The binder covers a mixed surface on its target, a glutaredoxin family protein from Chloroflexota: hydrophobic and charged side chains on several strands, together with a neighbouring helix and nearby loops. The binder is a nanobody, and both chains are numbered sequentially rather than by an antibody scheme. All judgements of binding rest on a predicted interface, so structures and outcomes alike are computed, not measured.

Target sequence: MPTIILYHRDGCHLCEQVLWELRPHTARLGIRVQEVDITADPALWQRFRYLIPVIETPTRAFFAPIDMEELLQELEEVA

Starting nanobody: DVQLVESGGGLVQPGGSLRLSCAASESISGFLLMAWYRQGPGEQRELVAVIFSDGGTNYADSVKGRFTISRDNAKNMVYLLMSNLRPEDTAVYYCNRGPVSPWGQGTQVTVSS

Each design mutates the best nanobody so far, called the parent sequence, and is compared with it.

## Design 1

With threonine in place of Asp54 (CDR2) and isoleucine in place of Val100 (CDR3), the design scores far below the parent sequence. Asp54 forms a salt bridge with the target's Arg47, while Val100 rests against its Ile5 and Gln34. The variant cannot be placed reliably. Isoleucine stays hydrophobic, so the lost charge is the likelier cause.

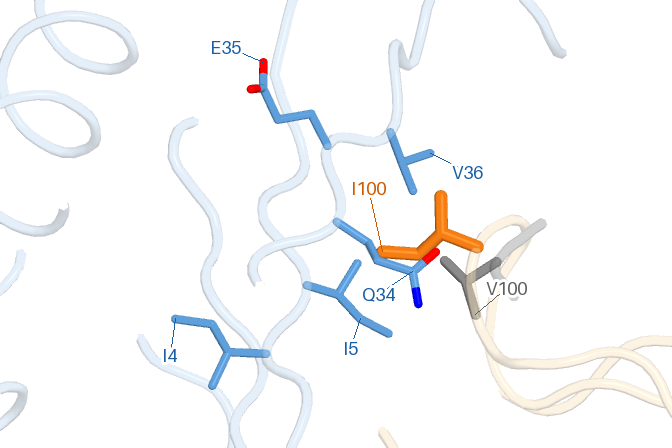
Isoleucine in place of Val100, laid onto the parent's pose near target Ile5, Gln34 and Val36, with the old side chain gray, the new one orange and target residues blue. Dashes in these pictures mark polar contacts in a single prediction; the text goes by what most predictions agree on, which may be fewer bonds.

## Design 2

Serine in place of Arg97 and threonine in place of Ser101, both in CDR3, are predicted to destabilize the complex greatly. In the parent, Arg97 pairs with the target's Glu56, and residue 101 makes a backbone hydrogen bond with target Gln34. No dependable binding mode emerges, plausibly because serine is too short and lacks the charge to replace arginine.

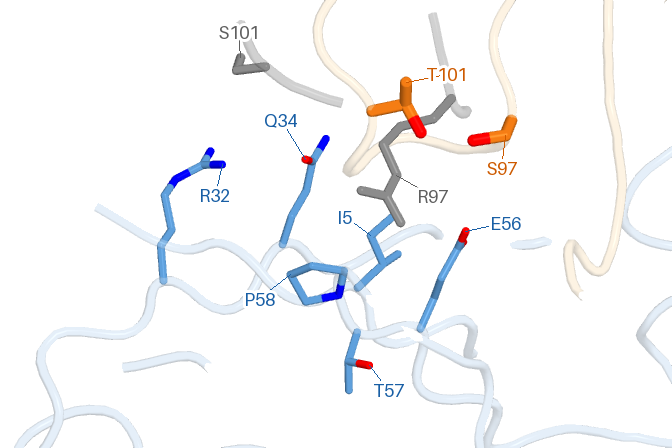
Serine in place of Arg97 and threonine in place of Ser101, with target Gln34 and Glu56.

## Design 3

Serine in place of Asn58 (CDR2) and glutamate in place of Ser101 give a design that scores above the parent sequence. Ser58 still meets the target's Ala43 but loses asparagine's hydrogen bond to target Gln46. Glu101 keeps the backbone bond with Gln34. These contacts do not explain the gain. Both mutations are carried forward.

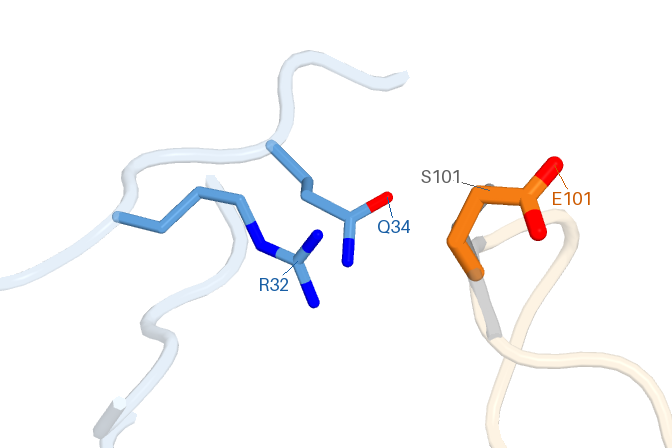
Glutamate in place of Ser101, with target Arg32 and Gln34.

## Design 4

This design has aspartate in place of Gly30 (CDR1), asparagine in place of Ser58, and leucine in place of both Gly98 (CDR3) and Val100. It scores far below the parent sequence, and its position on the target is uncertain. Gly30 grazes the target's Glu56, which might repel an aspartate. Gly98 lies just within reach of target Tyr7, where leucine may lack room.

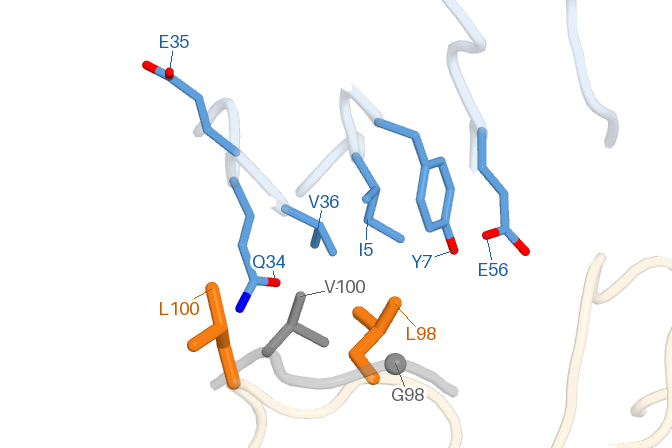
Leucine in place of Val100 and of Gly98, with target Ile5, Tyr7, Gln34 and Val36.

## Design 5

Arginine in place of Gly30, tryptophan in place of Phe31 (CDR1), glycine in place of Pro99 (CDR3) and leucine in place of Val100 are together predicted to stabilize the complex. Arg30 reaches the target's Thr59 and hydrogen-bonds to its backbone. Trp31, like phenylalanine, only brushes target Glu56. Gly99 gives up proline's contact with target Val36, but the longer Leu100 covers that residue as well as Ile5 and Gln34.

The added reach at 30 and 100 may account for the gain, though neither is tested alone. All four mutations enter the parent sequence.

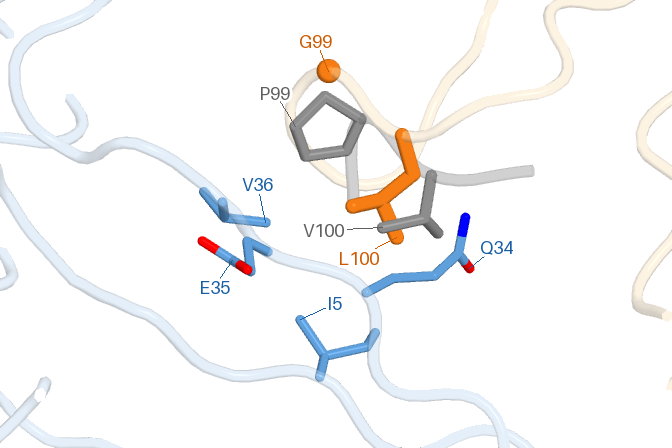
Leucine in place of Val100 and glycine in place of Pro99, with target Ile5, Gln34 and Val36.

## Design 6

Glutamate in place of both Phe52 (CDR2) and Asp54, valine in place of Gly98 and isoleucine in place of Glu101 put the design far below the parent sequence in score. Glu52 lies against the target's Arg47, as phenylalanine does, and adds a salt bridge. However, Glu54 loses its own bridge to Arg47, and Ile101 loses the bond with target Gln34. Val98 skims target Tyr7 instead of Val36 and Leu44. The new charge pair apparently cannot offset the other changes.

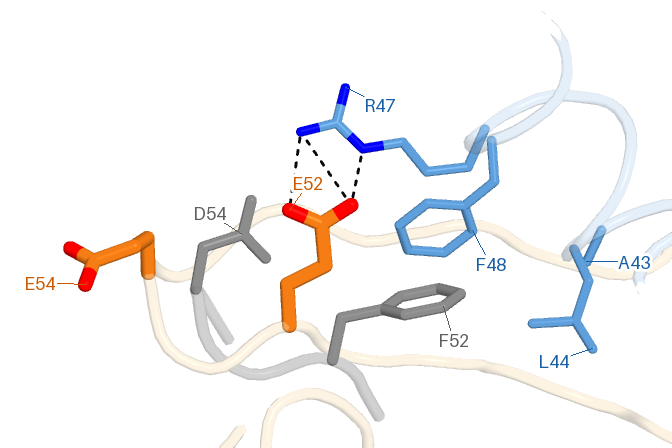
Glutamate in place of Phe52 and of Asp54, with target Leu44, Arg47 and Phe48.

## Design 7

Leucine in place of Trp31 and histidine in place of Leu32, both in CDR1, are predicted to destabilize the complex severely. Trp31 makes little contact, whereas Leu32 nestles against the target's Tyr7, Glu56 and Ala61 and makes a backbone hydrogen bond with Glu56. The variant has no convincing placement. A polar ring may be a poor match for this largely hydrophobic spot.

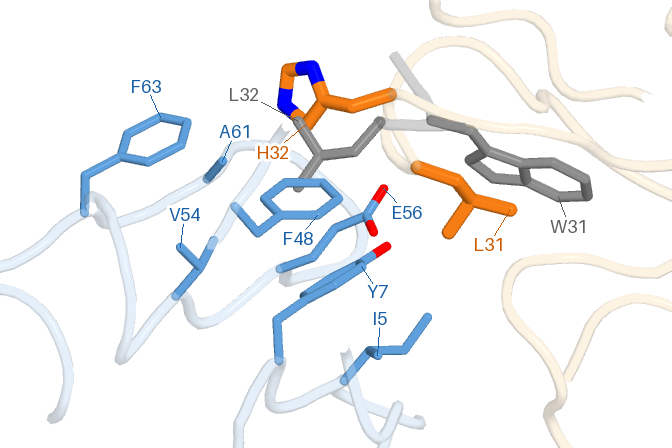
Histidine in place of Leu32 and leucine in place of Trp31, laid onto the parent's pose near target Tyr7, Glu56 and Ala61.

## Design 8

The mutations are lysine in place of Arg30, isoleucine in place of Trp31, asparagine in place of Leu100 and serine in place of Glu101. The result scores far below the parent sequence, with no trustworthy model of the complex. Lysine keeps the charge at 30 but may miss target Thr59. The more obvious mismatch is a polar amide where leucine covers the target's Ile5 and Val36.

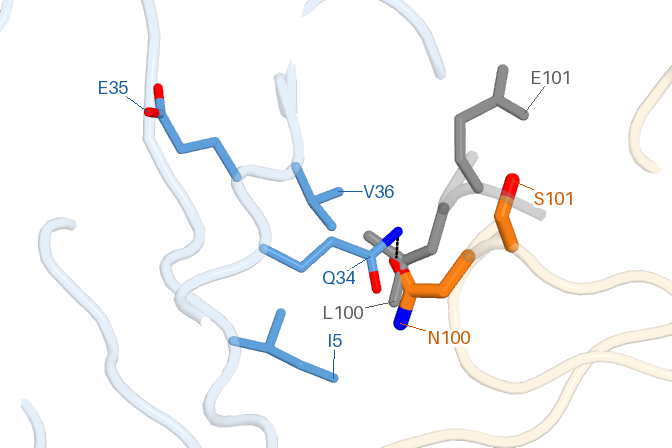
Asparagine in place of Leu100 and serine in place of Glu101, with target Ile5, Gln34 and Val36.

## Design 9

With arginine in place of Leu32 and aspartate in place of Gly98, the complex is predicted to be much less stable. The parent's Leu32 sits by target Tyr7 and Ala61, and its Gly98 just reaches target Val36 and Leu44. Both mutations bring charge to nonpolar surface, which is costly to strip of water. That may be why the binding mode becomes unclear.

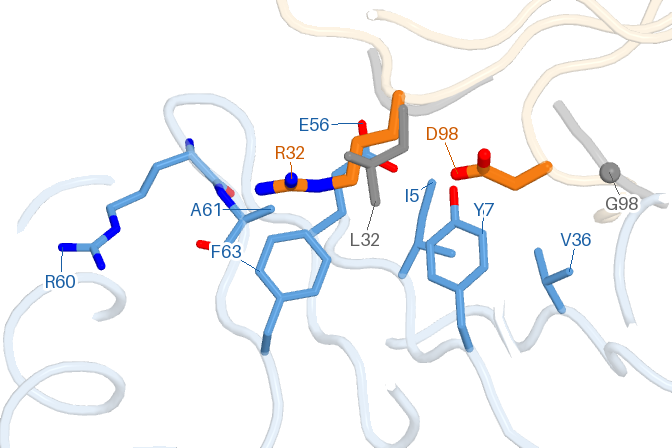
Arginine in place of Leu32 and aspartate in place of Gly98, laid onto the parent's pose near target Tyr7, Val36 and Glu56.

## Design 10

A design with aspartate in place of Gly56 (CDR2) and asparagine in place of Leu100 scores far below the parent sequence. It cannot be docked with confidence. Gly56 has no consistent contact to lose, while Leu100 spans the target's Ile5, Gln34 and Val36. As in design 8, suspicion falls on removing that hydrophobic cover.

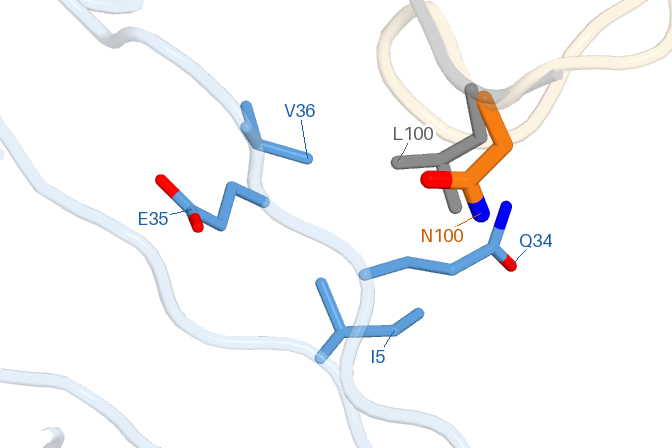
Asparagine in place of Leu100, laid onto the parent's pose near target Ile5, Gln34 and Val36.

## Design 11

Histidine in place of Arg30, threonine in place of Leu33 (CDR1), glutamate in place of Asp54 and alanine in place of Ser58 are predicted to destabilize the complex sharply. The first three replace residues that engage the target's Thr59, Phe48 and Arg47, respectively, while Ser58 hardly meets its Ala43. No reliable arrangement is found. Threonine offers Phe48 less nonpolar surface, but the cause cannot be singled out.

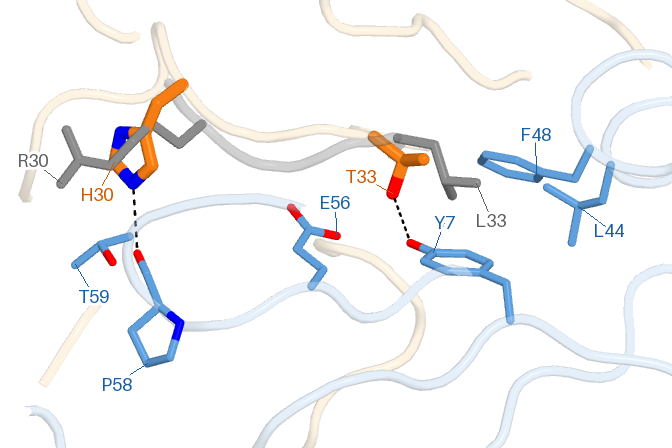
Threonine in place of Leu33 and histidine in place of Arg30, with target Tyr7, Phe48 and Thr59.

## Design 12

Here phenylalanine is in place of Leu32, glutamate in place of Asp54, alanine in place of Ser58 and lysine in place of Gly98. The design scores far below the parent sequence, and its pose is unresolved. Phenylalanine may be too bulky for leucine's seat by target Tyr7, and lysine brings charge near target Val36. Glutamate could also misplace the carboxylate that pairs with Arg47.

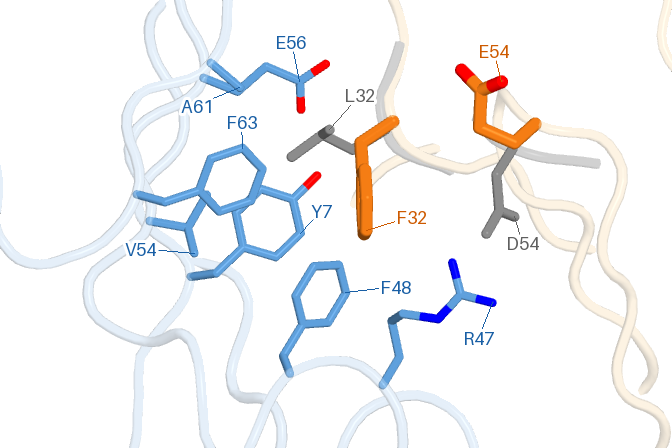
Phenylalanine in place of Leu32 and glutamate in place of Asp54, laid onto the parent's pose near target Tyr7, Arg47 and Glu56.

## Design 13

With isoleucine in place of Leu33 and aspartate in place of Gly56, the design scores above the parent sequence. Leu33 contacts only the target's Phe48, whereas Ile33 also meets its Tyr7. Asp56 turns an idle position into a second salt bridge with target Arg47, alongside Asp54. Either may contribute, and both are kept. Since design 10 also has Asp56, its result points further toward Asn100.

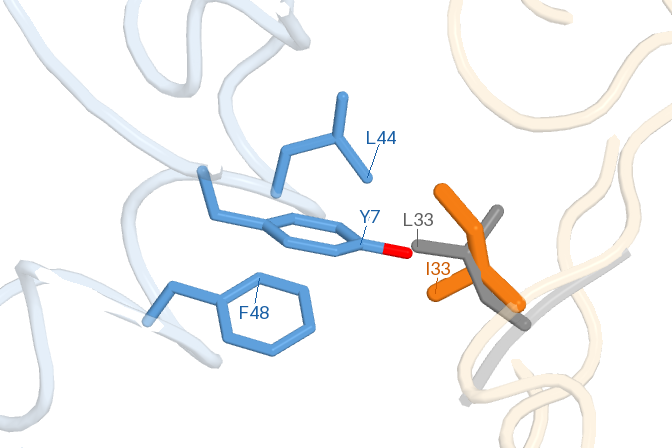
Isoleucine in place of Leu33, with target Tyr7, Leu44 and Phe48.

## Design 14

Arginine in place of Leu32 and tyrosine in place of Asp54 are predicted to destabilize the complex heavily. The first puts charge where leucine lies against target Tyr7 and Ala61, and the second removes one partner of target Arg47. The nanobody has no settled position, even with Asp56 present.

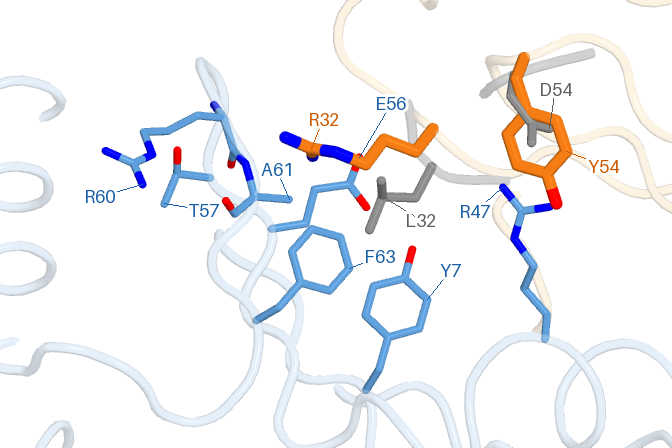
Arginine in place of Leu32 and tyrosine in place of Asp54, laid onto the parent's pose near target Tyr7, Arg47 and Glu56.

## Design 15

Glycine in place of Arg30, leucine in place of both Ile33 and Gly98, and serine in place of Glu101 yield a design that scores far below the parent sequence. Its binding mode is uncertain. Three mutations restore starting residues, probably giving up the reach to target Thr59 and the extra contact with Tyr7. Leu98 may also crowd the interface near target Val36.

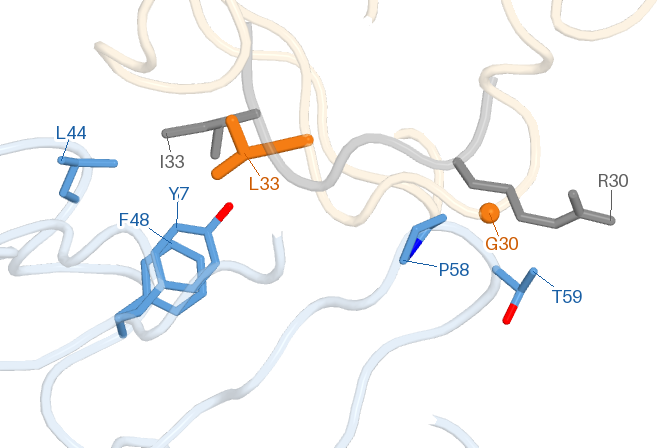
Leucine in place of Ile33 and glycine in place of Arg30, with target Tyr7, Phe48 and Thr59.

## Design 16

Alanine in place of Leu32 and serine in place of Phe52 are predicted to make the complex far less stable. Both shrink side chains that lie against the target, at Tyr7 and Ala61 for Leu32 and at Arg47 for Phe52. The resulting gaps could explain why no credible pose is found.

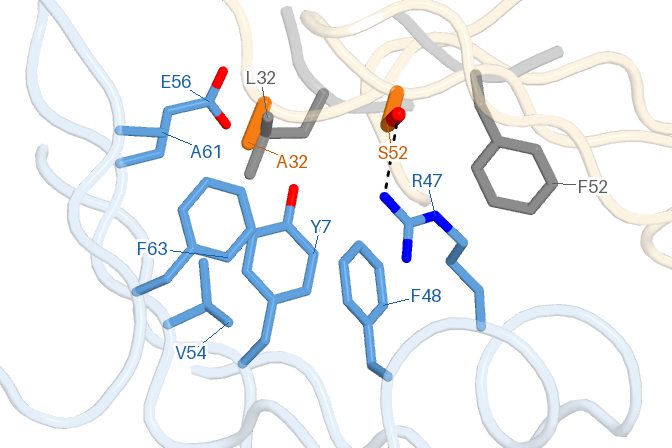
Alanine in place of Leu32 and serine in place of Phe52, with target Tyr7, Arg47 and Ala61.

## Design 17

With tyrosine in place of Phe52, asparagine in place of Asp54, alanine in place of Leu100 and leucine in place of Glu101, the design scores far below the parent sequence. Its placement is unreliable. Tyrosine keeps a ring for the target's Arg47, but asparagine cannot form the salt bridge. Alanine is probably too small to span target Ile5 and Val36, and the bond from 101 to Gln34 may suffer too.

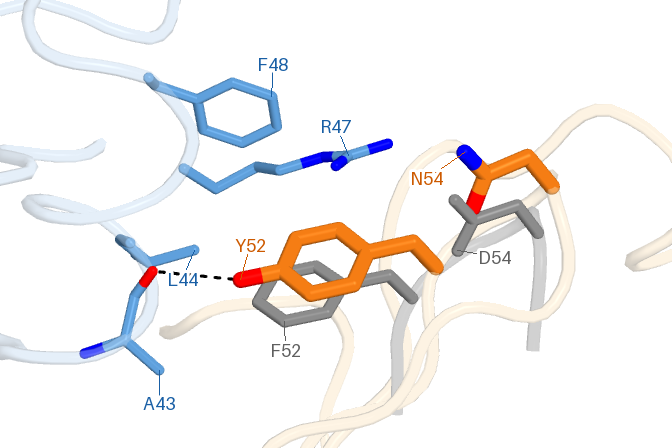
Tyrosine in place of Phe52 and asparagine in place of Asp54, with target Arg47 and Phe48.

## What the target wants from a binder

The best is design 13, which carries the mutations of designs 3 and 5 and scores far above the starting nanobody, with a confidently predicted interface.

Final nanobody: DVQLVESGGGLVQPGGSLRLSCAASESISRWLIMAWYRQGPGEQRELVAVIFSDGDTSYADSVKGRFTISRDNAKNMVYLLMSNLRPEDTAVYYCNRGGLEPWGQGTQVTVSS

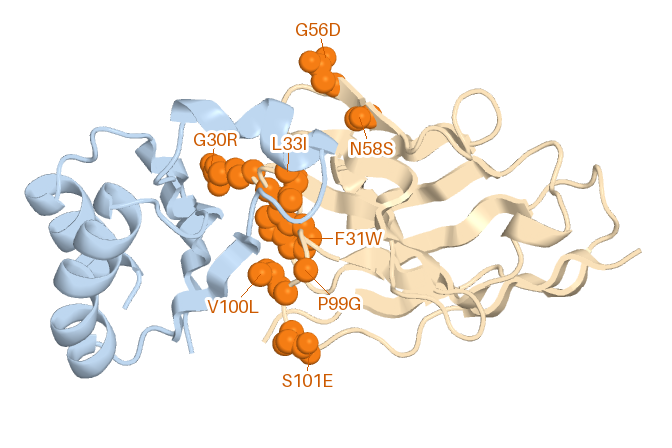
The final complex, with the target pale blue, the binder pale orange and side chains that differ from the start as orange spheres.

The predictions favor aliphatic side chains on the target's hydrophobic surface: Leu32 against Tyr7 and Ala61, Ile33 against Tyr7 and Phe48, and Leu100 across Ile5, Gln34 and Val36. They also favor complementary charges, with the binder's Asp54 and Asp56 on target Arg47 and its Arg97 on target Glu56. Phe52 lies against Arg47 too, and backbone hydrogen bonds tie Leu32 to Glu56 and Glu101 to Gln34. The binder's Arg30 and framework Leu47 add contacts with target Thr59 and Asp41, respectively.

The predictions argue against polar or very small side chains at binder positions 32 and 100, an aromatic ring at 32, and anything larger than glycine at 98. They also disfavor replacing Phe52, Asp54 or Arg97, even when glutamate preserves the charge at 54. Every design combines mutations, so these preferences are inferred from patterns rather than isolated changes.